Reading changes at a nanobody interface with 5-hydroxyisourate hydrolase

The target, 5-hydroxyisourate hydrolase: MSRSHITTHVLDTGTGRPAVGVSARLDRQTPDGWQEVAEGTTDDDGRITSLGPEALEAGTYRIDFETGSYFAAANTETFFPSVSLIFELTDPAQHYHVPLLISPFAYSTYRGS

The starting nanobody: QVQLQESGGGLVQAGGSLRLSCAASGYNGDFPYMGWYRQAPGKEREFVAAILLGDTLDYADSVKGRFTISRDNAKNTVYLQMNSLKPEDTAVYYCAAVLMTSDARMYWGQGTQVTVSS

Predicted complex (target, then binder):
Amino acid sequence: MSRSHITTHVLDTGTGRPAVGVSARLDRQTPDGWQEVAEGTTDDDGRITSLGPEALEAGTYRIDFETGSYFAAANTETFFPSVSLIFELTDPAQHYHVPLLISPFAYSTYRGS
Amino acid sequence: QVQLQESGGGLVQAGGSLRLSCAASGYNGDFPYMGWYRQAPGKEREFVAAILLGDTLDYADSVKGRFTISRDNAKNTVYLQMNSLKPEDTAVYYCAAVLMTSDARMYWGQGTQVTVSS
Repeated sequence: MSRSHITTHVLDTGTGRPAVGVSARLDRQTPDGWQEVAEGTTDDDGRITSLGPEALEAGTYRIDFETGSYFAAANTETFFPSVSLIFELTDPAQHYHVPLLISPFAYSTYRGS
Repeated sequence: QVQLQESGGGLVQAGGSLRLSCAASGYNGDFPYMGWYRQAPGKEREFVAAILLGDTLDYADSVKGRFTISRDNAKNTVYLQMNSLKPEDTAVYYCAAVLMTSDARMYWGQGTQVTVSS
């Protein structure tokens, strides 16, 4: 079972349930700016396991989550129209799991396993 | 596997106070999220309060000013101080946490009953 080099998992802490249907875009930083690598949407478990290739080069990456649209679909006001996470992929031999915990007025992230 | 154990529930009269505790065991890392949820009979489980990384606090509007969440990192324990209790606060209260080294998965305790009589 293959998975992308970068994966993510979105949890809606307001409900305590997976955040289903959250769109995300993965970009890589280049000298000319951000270059799109992939797009994905969270599944019924709140995961994106196919977000770009299985192997990526070391570099700076950004995931943009369309969390505003997610909350809007639930008729829920939020302070954040979106969430952007920038992180370093320094060792291409390691897997990078970048989870996101969201609620209407707060979010947090950390590097997962 | 991490285990969350709630305590401190019980029967209290309206206007009274209770303090819930949730002790975590079987895990020695940080918690990016620890919080409390509640479920009244016939209703969905709802958010009550949480402590995020950096000690950022989040409260449901219905409990702001009455409930206070806190934690003791040395004991891996989170507390919910509930004051000015109302019959509407009657529910099973669940402790919940997310682990630093796992997916963004919510781990749940078994719950503790809080009953507020008029």

The site lies mostly on target strands, around His9, Leu11, Arg47, Leu101 and Tyr110, with a loop contributing Thr13. The binder meets it mainly through CDR3, helped by CDR1 and framework residues Tyr37 and Trp108. Numbering is sequential along each chain, not by an antibody scheme.

Every structure and outcome here is computed, not measured. Each variant changes the binder and is compared with the parent, the best design so far. Changes carry forward only when a variant becomes the parent.

1. Val98Asp and Ser102Val alter CDR3, where Val98 packs against target Leu101 and Tyr110 and Ser102 has a backbone hydrogen bond with Tyr110. In the model, does the pair tighten or loosen the complex? It loosens it greatly, and no reliable pose emerges. Burying a charge against nonpolar side chains is a plausible cause, though the valine may contribute.

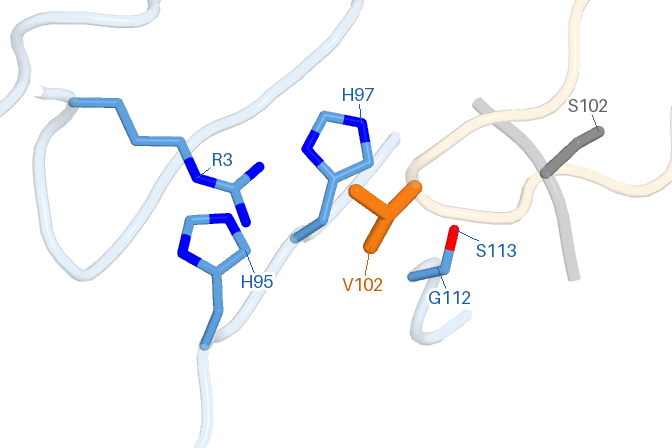
Ser102Val, laid onto the parent's pose near target His97, Gly112 and Ser113, with the old side chain gray, the new one orange and target residues blue. Each close-up shows one of several predicted models, with close polar atoms joined by dashes; only those that persist from model to model count as bonds in the text.

2. Leu99Phe and Thr101Gly replace CDR3 residues whose backbones hydrogen-bond to target Tyr110 and Ser113, respectively. For predicted binding, is this an upgrade or a downgrade? Neither; it is a sideways move. Phe99 only brushes Tyr110, and Gly101 grazes target Gly112 and Ser113, suggesting that both original bonds are dispensable.

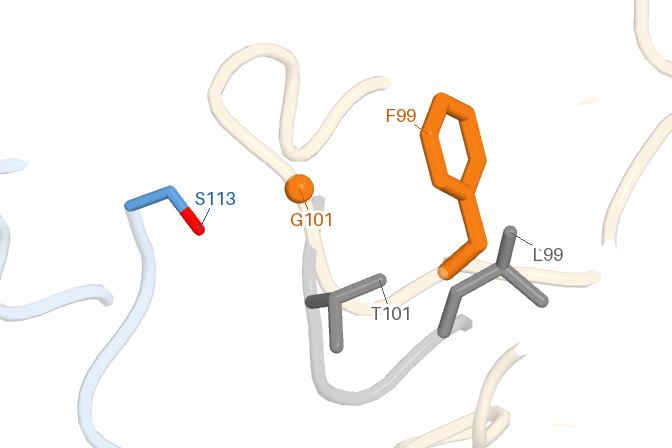
Thr101Gly and Leu99Phe, with target Ser113.

3. Val98Phe enlarges the residue resting on target Leu101 and Tyr110, and Thr101Leu replaces the one bonded to target Ser113. Is this variant predicted to bind less well than the parent? Yes, less well. Phe98 also reaches target His9 and Leu11, while Leu101 of the binder hardly meets Ser113. Although neighbouring residues gain contacts, binder Asp103 loses its salt bridge with target Arg47, and binder Ala104 leaves His9. The extra bulk may displace the loop.

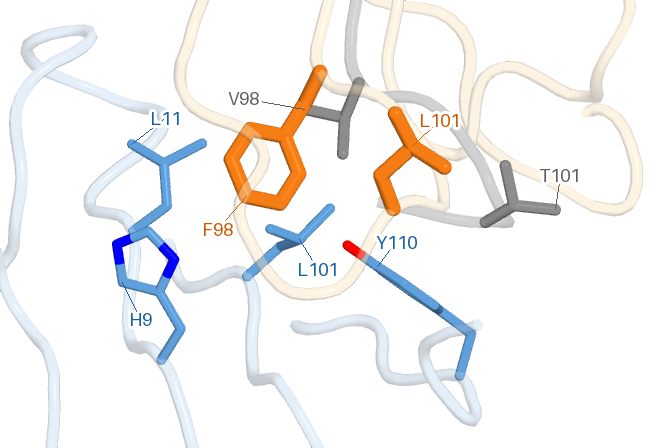
Val98Phe and Thr101Leu, with target His9, Leu11, Leu101 and Tyr110.

4. Pro32Val changes a CDR1 residue lying on target Tyr110, and Leu52Asn a CDR2 residue skimming target Ala106, Tyr107 and Ser108. Is the predicted result a gain, a loss or neutral? A gain, and this variant becomes the parent. Val32 stays on Tyr110, Asn52 just brushes Ser108, and binder Leu99 loses its backbone bond to Tyr110. These contacts do not explain the improvement.

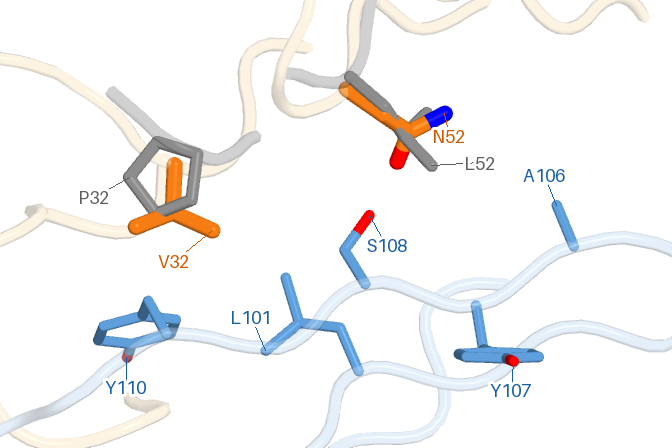
Pro32Val and Leu52Asn, with target Leu101, Ala106, Ser108 and Tyr110.

5. Tyr33Asn replaces a CDR1 ring lying on target Thr13 and Leu101. Asp103Tyr replaces the CDR3 acid that pairs with target Arg47, packs against His9 and hydrogen-bonds to His97 and Tyr110. Would predicted binding be weaker or stronger? Much weaker, most likely. Asn33 keeps only a faint touch on Leu101, and Tyr103 on Tyr110. Losing the ring's packing, the salt bridge or both could account for the drop.

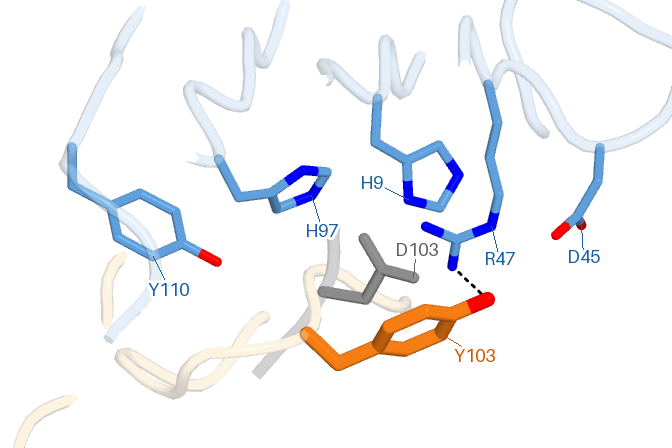
Asp103Tyr, with target His9, Arg47, His97 and Tyr110.

6. Ser102Asp and Ala104Leu alter CDR3, where Ser102 has a backbone bond with target Tyr110, and Ala104 both packs on and backbone-bonds to target His9. Would you expect them to destabilise the complex? No, stability likely stays the same. Asp102 grazes target His97 and Ser113. Leu104 keeps the His9 contacts and extends to target Val10, Leu11, Pro99, Leu101 and Tyr110. However, binder Val98, Asp103 and Met106 each give up a contact, perhaps offsetting the new packing.

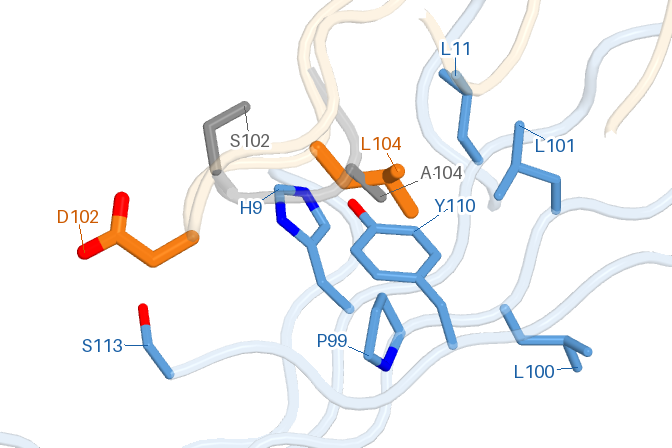
Ala104Leu and Ser102Asp, with target His9, Leu11, Pro99, Leu101, Tyr110 and Ser113.

7. Arg105Ser and Met106Gln replace CDR3 residues that respectively brush target His9 and cover target Leu11 and Gly16. Does the modelled complex tighten or loosen? It loosens. Ser105 gains a hydrogen bond to target Arg47 and Gln106 covers the same patch, but binder Val98 slips off target Leu101. A polar amide may suit this nonpolar patch less well than methionine, although removing the arginine could also matter.

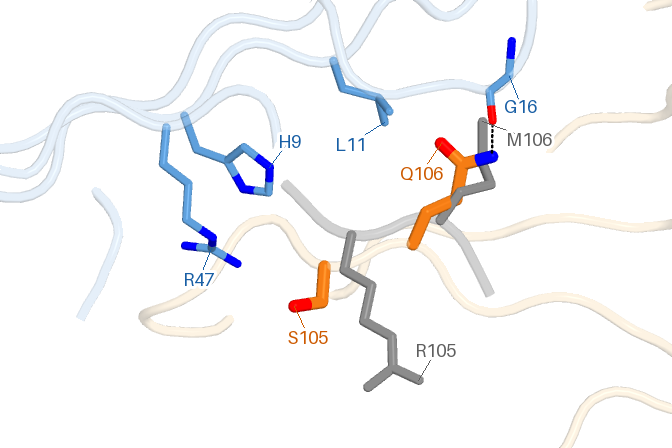
Met106Gln and Arg105Ser, with target His9, Leu11, Gly16 and Arg47.

8. Val32Ala trims the residue on target Tyr110, while Ala104Leu again enlarges the one on target His9. Does the model see an upgrade or a downgrade? Neither; the variant is about level with the parent. Ala32 still meets Tyr110, and Leu104 fills the same hollow, now including target Leu100. Binder Tyr33 and Leu53 gain contacts while Val98, Asp103 and Met106 lose some, so the effects may cancel.

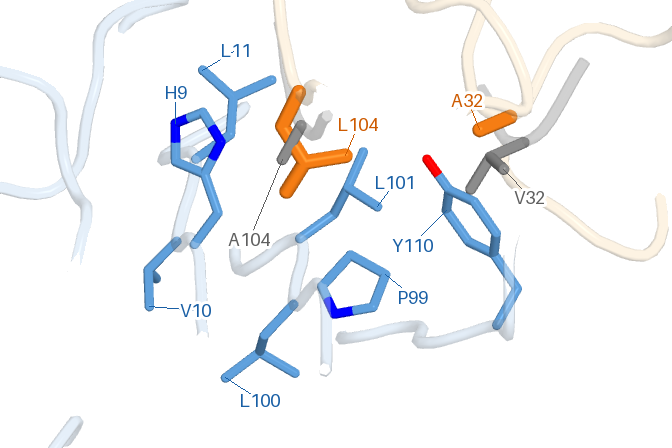
Ala104Leu and Val32Ala, with target His9, Leu11, Pro99, Leu100, Leu101 and Tyr110.

9. Asp58Glu lengthens a CDR2 acid that scarcely reaches target Ser103, and Ala104Leu once more replaces the alanine on target His9. Is this variant expected to bind less well than the parent? No, better, and it becomes the parent. Glu58 hydrogen-bonds to Ser103 and packs against target Ala106, while Leu104 occupies its hollow as before. Since the leucine brings no net gain with its earlier partners, glutamate's longer reach probably helps, though neither change is tested alone.

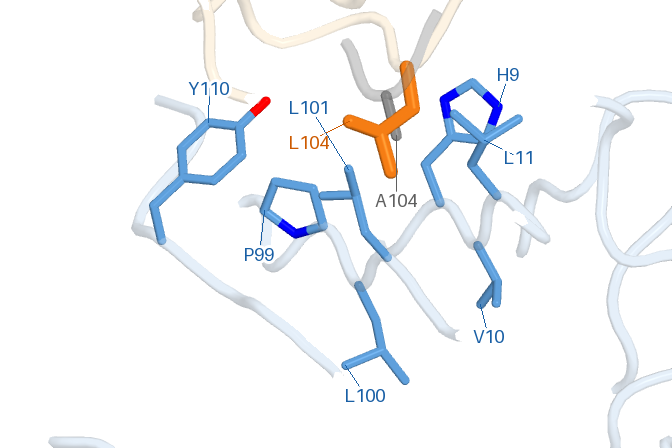
Ala104Leu, with target His9, Val10, Leu11, Pro99, Leu100, Leu101 and Tyr110.

10. Tyr33Phe removes the hydroxyl from the ring on target Thr13 and Leu101, and Leu99Pro replaces a residue in slight contact with target Tyr110. Is the computed effect on binding a gain, a loss or neutral? A gain, making this the new parent. Phe33 packs only on Thr13, binder Pro99 still just grazes Tyr110, and binder Leu53 loses its packing there. Contacts offer no explanation; proline may stiffen CDR3 in a useful shape.

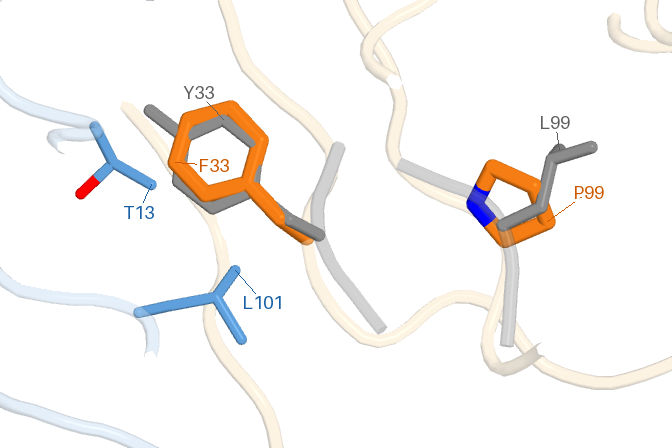
Tyr33Phe and Leu99Pro, with target Thr13 and Leu101.

11. Asn52Ala and Glu58Met alter CDR2, where Asn52 skims target Ala106 and Ser108, and Glu58 bonds to target Ser103 and rests on Ala106. Would the modelled binding be weaker or stronger? Weaker, most likely. Ala52 and Met58 make only glancing contacts. Methionine has the length but not the carboxylate, so the lost Ser103 bond is a reasonable suspect.

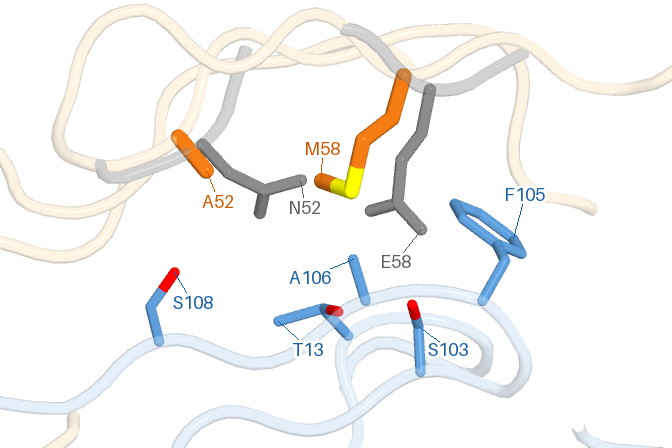
Glu58Met and Asn52Ala, with target Ser103, Phe105, Ala106 and Ser108.

12. Asp103Trp replaces the acid paired with target Arg47, and Leu104His replaces the leucine in the hollow beside target His9. Would you expect the complex to be destabilised? Yes, severely, in the model. Trp103 offers Arg47 a backbone hydrogen bond but no salt bridge, and binder Ser102 loses its bond to target His97. His104 retains the packing and adds hydrogen bonds to His9. These apparently cannot repay the lost charge pair, the burial of a polar ring, or both.

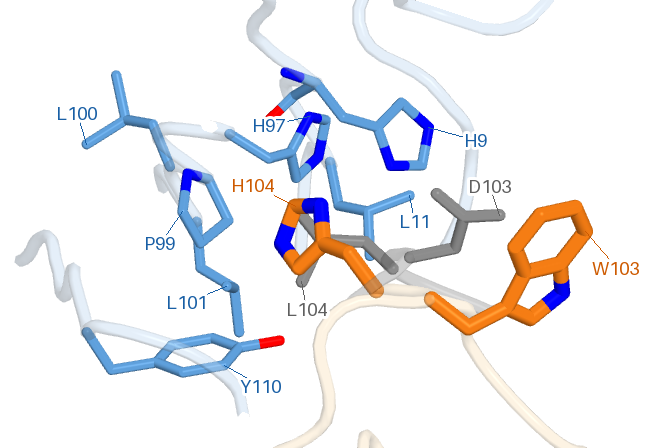
Leu104His and Asp103Trp, with target His9, Leu11, His97, Leu101 and Tyr110.

13. Val32Ile enlarges a residue now packed against target Leu101 and Tyr110, and Ser102Asp changes one whose backbone now bonds to target His97. Is the complex predicted to tighten or loosen? It loosens sharply. Both residues keep their contacts, with Ile32 adding target Ser108 and Asp102 adding target Ser113, so the contacts leave the drop unexplained. Crowding at 32 or an awkward charge at 102 is possible, though Asp102 appears in a neutral pair in variant 6.

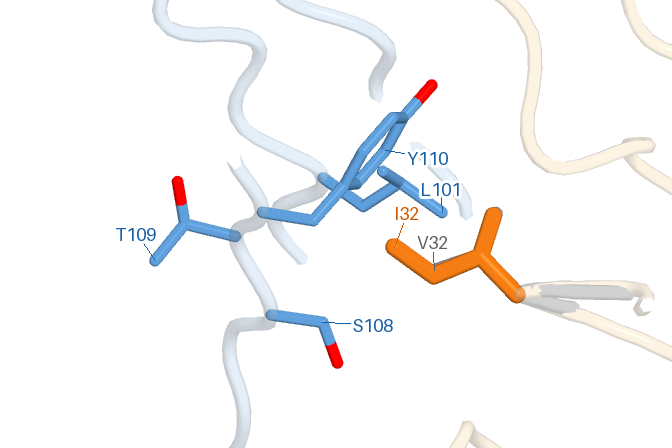
Val32Ile, with target Leu101, Ser108, Thr109 and Tyr110.

14. Asp55Gly and Thr56Ser change CDR2 residues that have no lasting contact with the target. For computed binding, is this an upgrade or a downgrade? Neither; little moves. The replacements also stay clear of the target, which probably explains their tolerance.

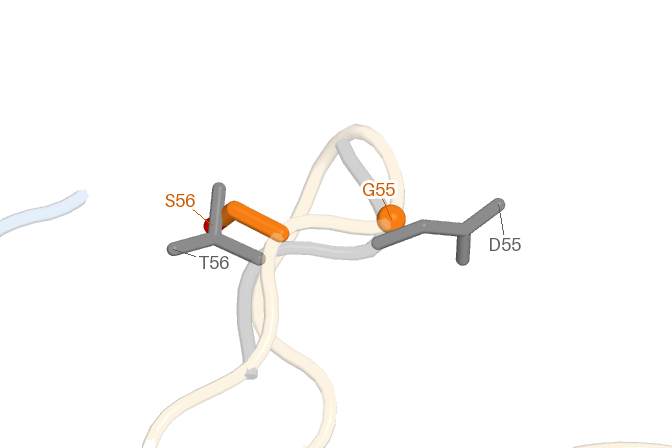
Asp55Gly and Thr56Ser, with no target residue close enough to be drawn.

15. Ser102Asp again replaces the serine bonded to target His97, and Leu104Ile reshapes the side chain in the hollow beside target His9. Does the model have this variant binding less well than the parent? Yes, less well. Asp102 trades His97 for a hydrogen bond to target Ser113. Ile104 loses the backbone bond to His9 and the packing on target Val10, Leu100 and Tyr110. Branching nearer the backbone may fit the hollow poorly, but the aspartate could share the blame.

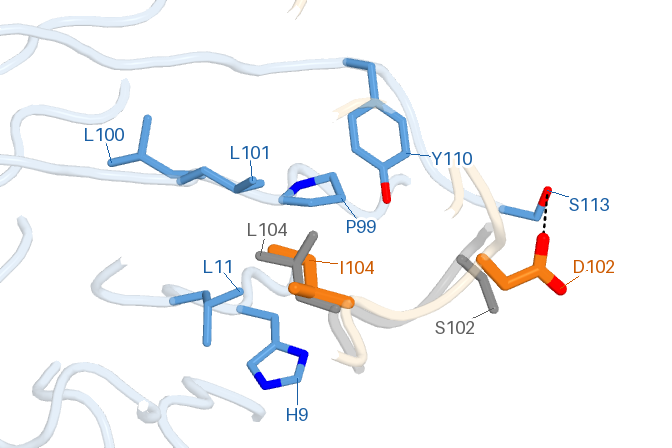
Leu104Ile and Ser102Asp, with target His9, Leu11, Leu100, Tyr110 and Ser113.

16. Phe33Tyr and Asn52Leu restore two starting residues, replacing a ring on target Thr13 and an amide skimming target Ala106 and Ser108. Does the prediction show a gain, a loss or no difference? A loss. Tyr33 hydrogen-bonds to the Thr13 backbone and regains target Leu101, while Leu52 remains marginal. The contacts do not account for this, but it agrees with variants 4 and 10 and suggests that Phe33, Asn52 or both are useful.

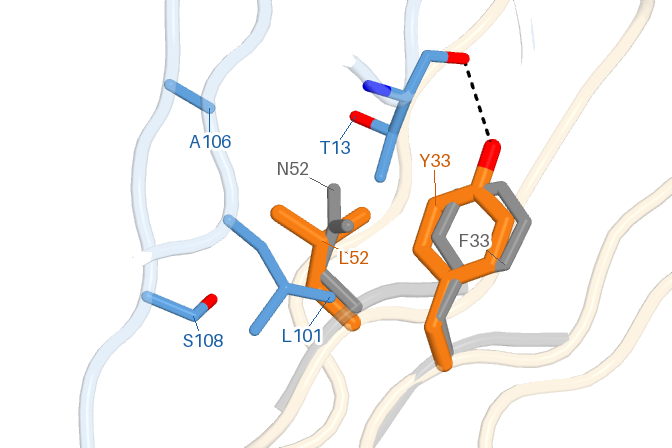
Phe33Tyr and Asn52Leu, with target Thr13, Leu101, Ala106 and Ser108.

17. Glu58Leu replaces the acid bonded to target Ser103, and Asp103Tyr the acid paired with target Arg47. Would predicted binding be weaker or stronger? Far weaker, most likely. Leu58 packs against target Phe105 and Ala106, and Tyr103 against target His9 and Arg47, while binder Leu104 loses target Val10. Nonpolar packing seems a poor substitute for the hydrogen bond and salt bridge.

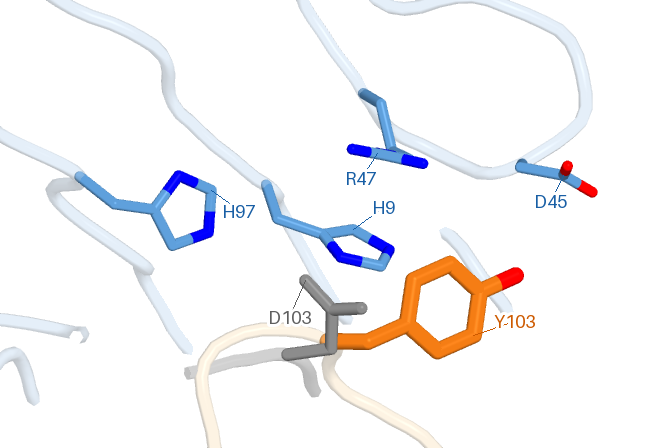
Asp103Tyr, with target His9, Asp45, Arg47 and His97.

The best design is variant 10, which carries Pro32Val, Tyr33Phe, Leu52Asn, Asp58Glu, Leu99Pro and Ala104Leu. It has a confidently modelled interface and is predicted to bind far better than the start.

Its sequence: QVQLQESGGGLVQAGGSLRLSCAASGYNGDFVFMGWYRQAPGKEREFVAAINLGDTLEYADSVKGRFTISRDNAKNTVYLQMNSLKPEDTAVYYCAAVPMTSDLRMYWGQGTQVTVSS

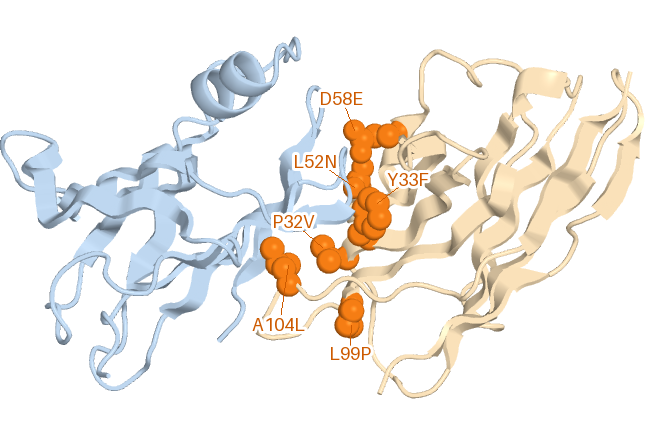
The whole final complex, with the target pale blue, the binder pale orange and side chains that differ from the start as orange spheres.

For this target, the predictions favor a nonpolar centre flanked by well-placed acids, although paired changes leave each residue's share uncertain. Binder Asp103 has the most consistent support: it pairs with target Arg47, and every variant putting an aromatic there fares far worse. Glu58 is long enough to hydrogen-bond to target Ser103, and variants with nonpolar replacements lose ground. Between these acids, binder Leu104 fills the hollow lined by target His9, Leu11, Pro99, Leu101 and Tyr110.

Around that centre, the favored binder has a compact nonpolar residue at 32 against target Tyr110, phenylalanine at 33 on target Thr13, and Tyr37, Met106 and Trp108 over target Gly16. It also keeps Asn52 and Pro99, whose roles are unclear, while positions 55 and 56 appear tolerant. The predictions argue for caution with charge or bulk at 98, aspartate at 102, histidine or isoleucine at 104, isoleucine at 32 and a polar residue at 106. They do not reliably reward extra contacts, especially when those come at the expense of the salt bridge to target Arg47.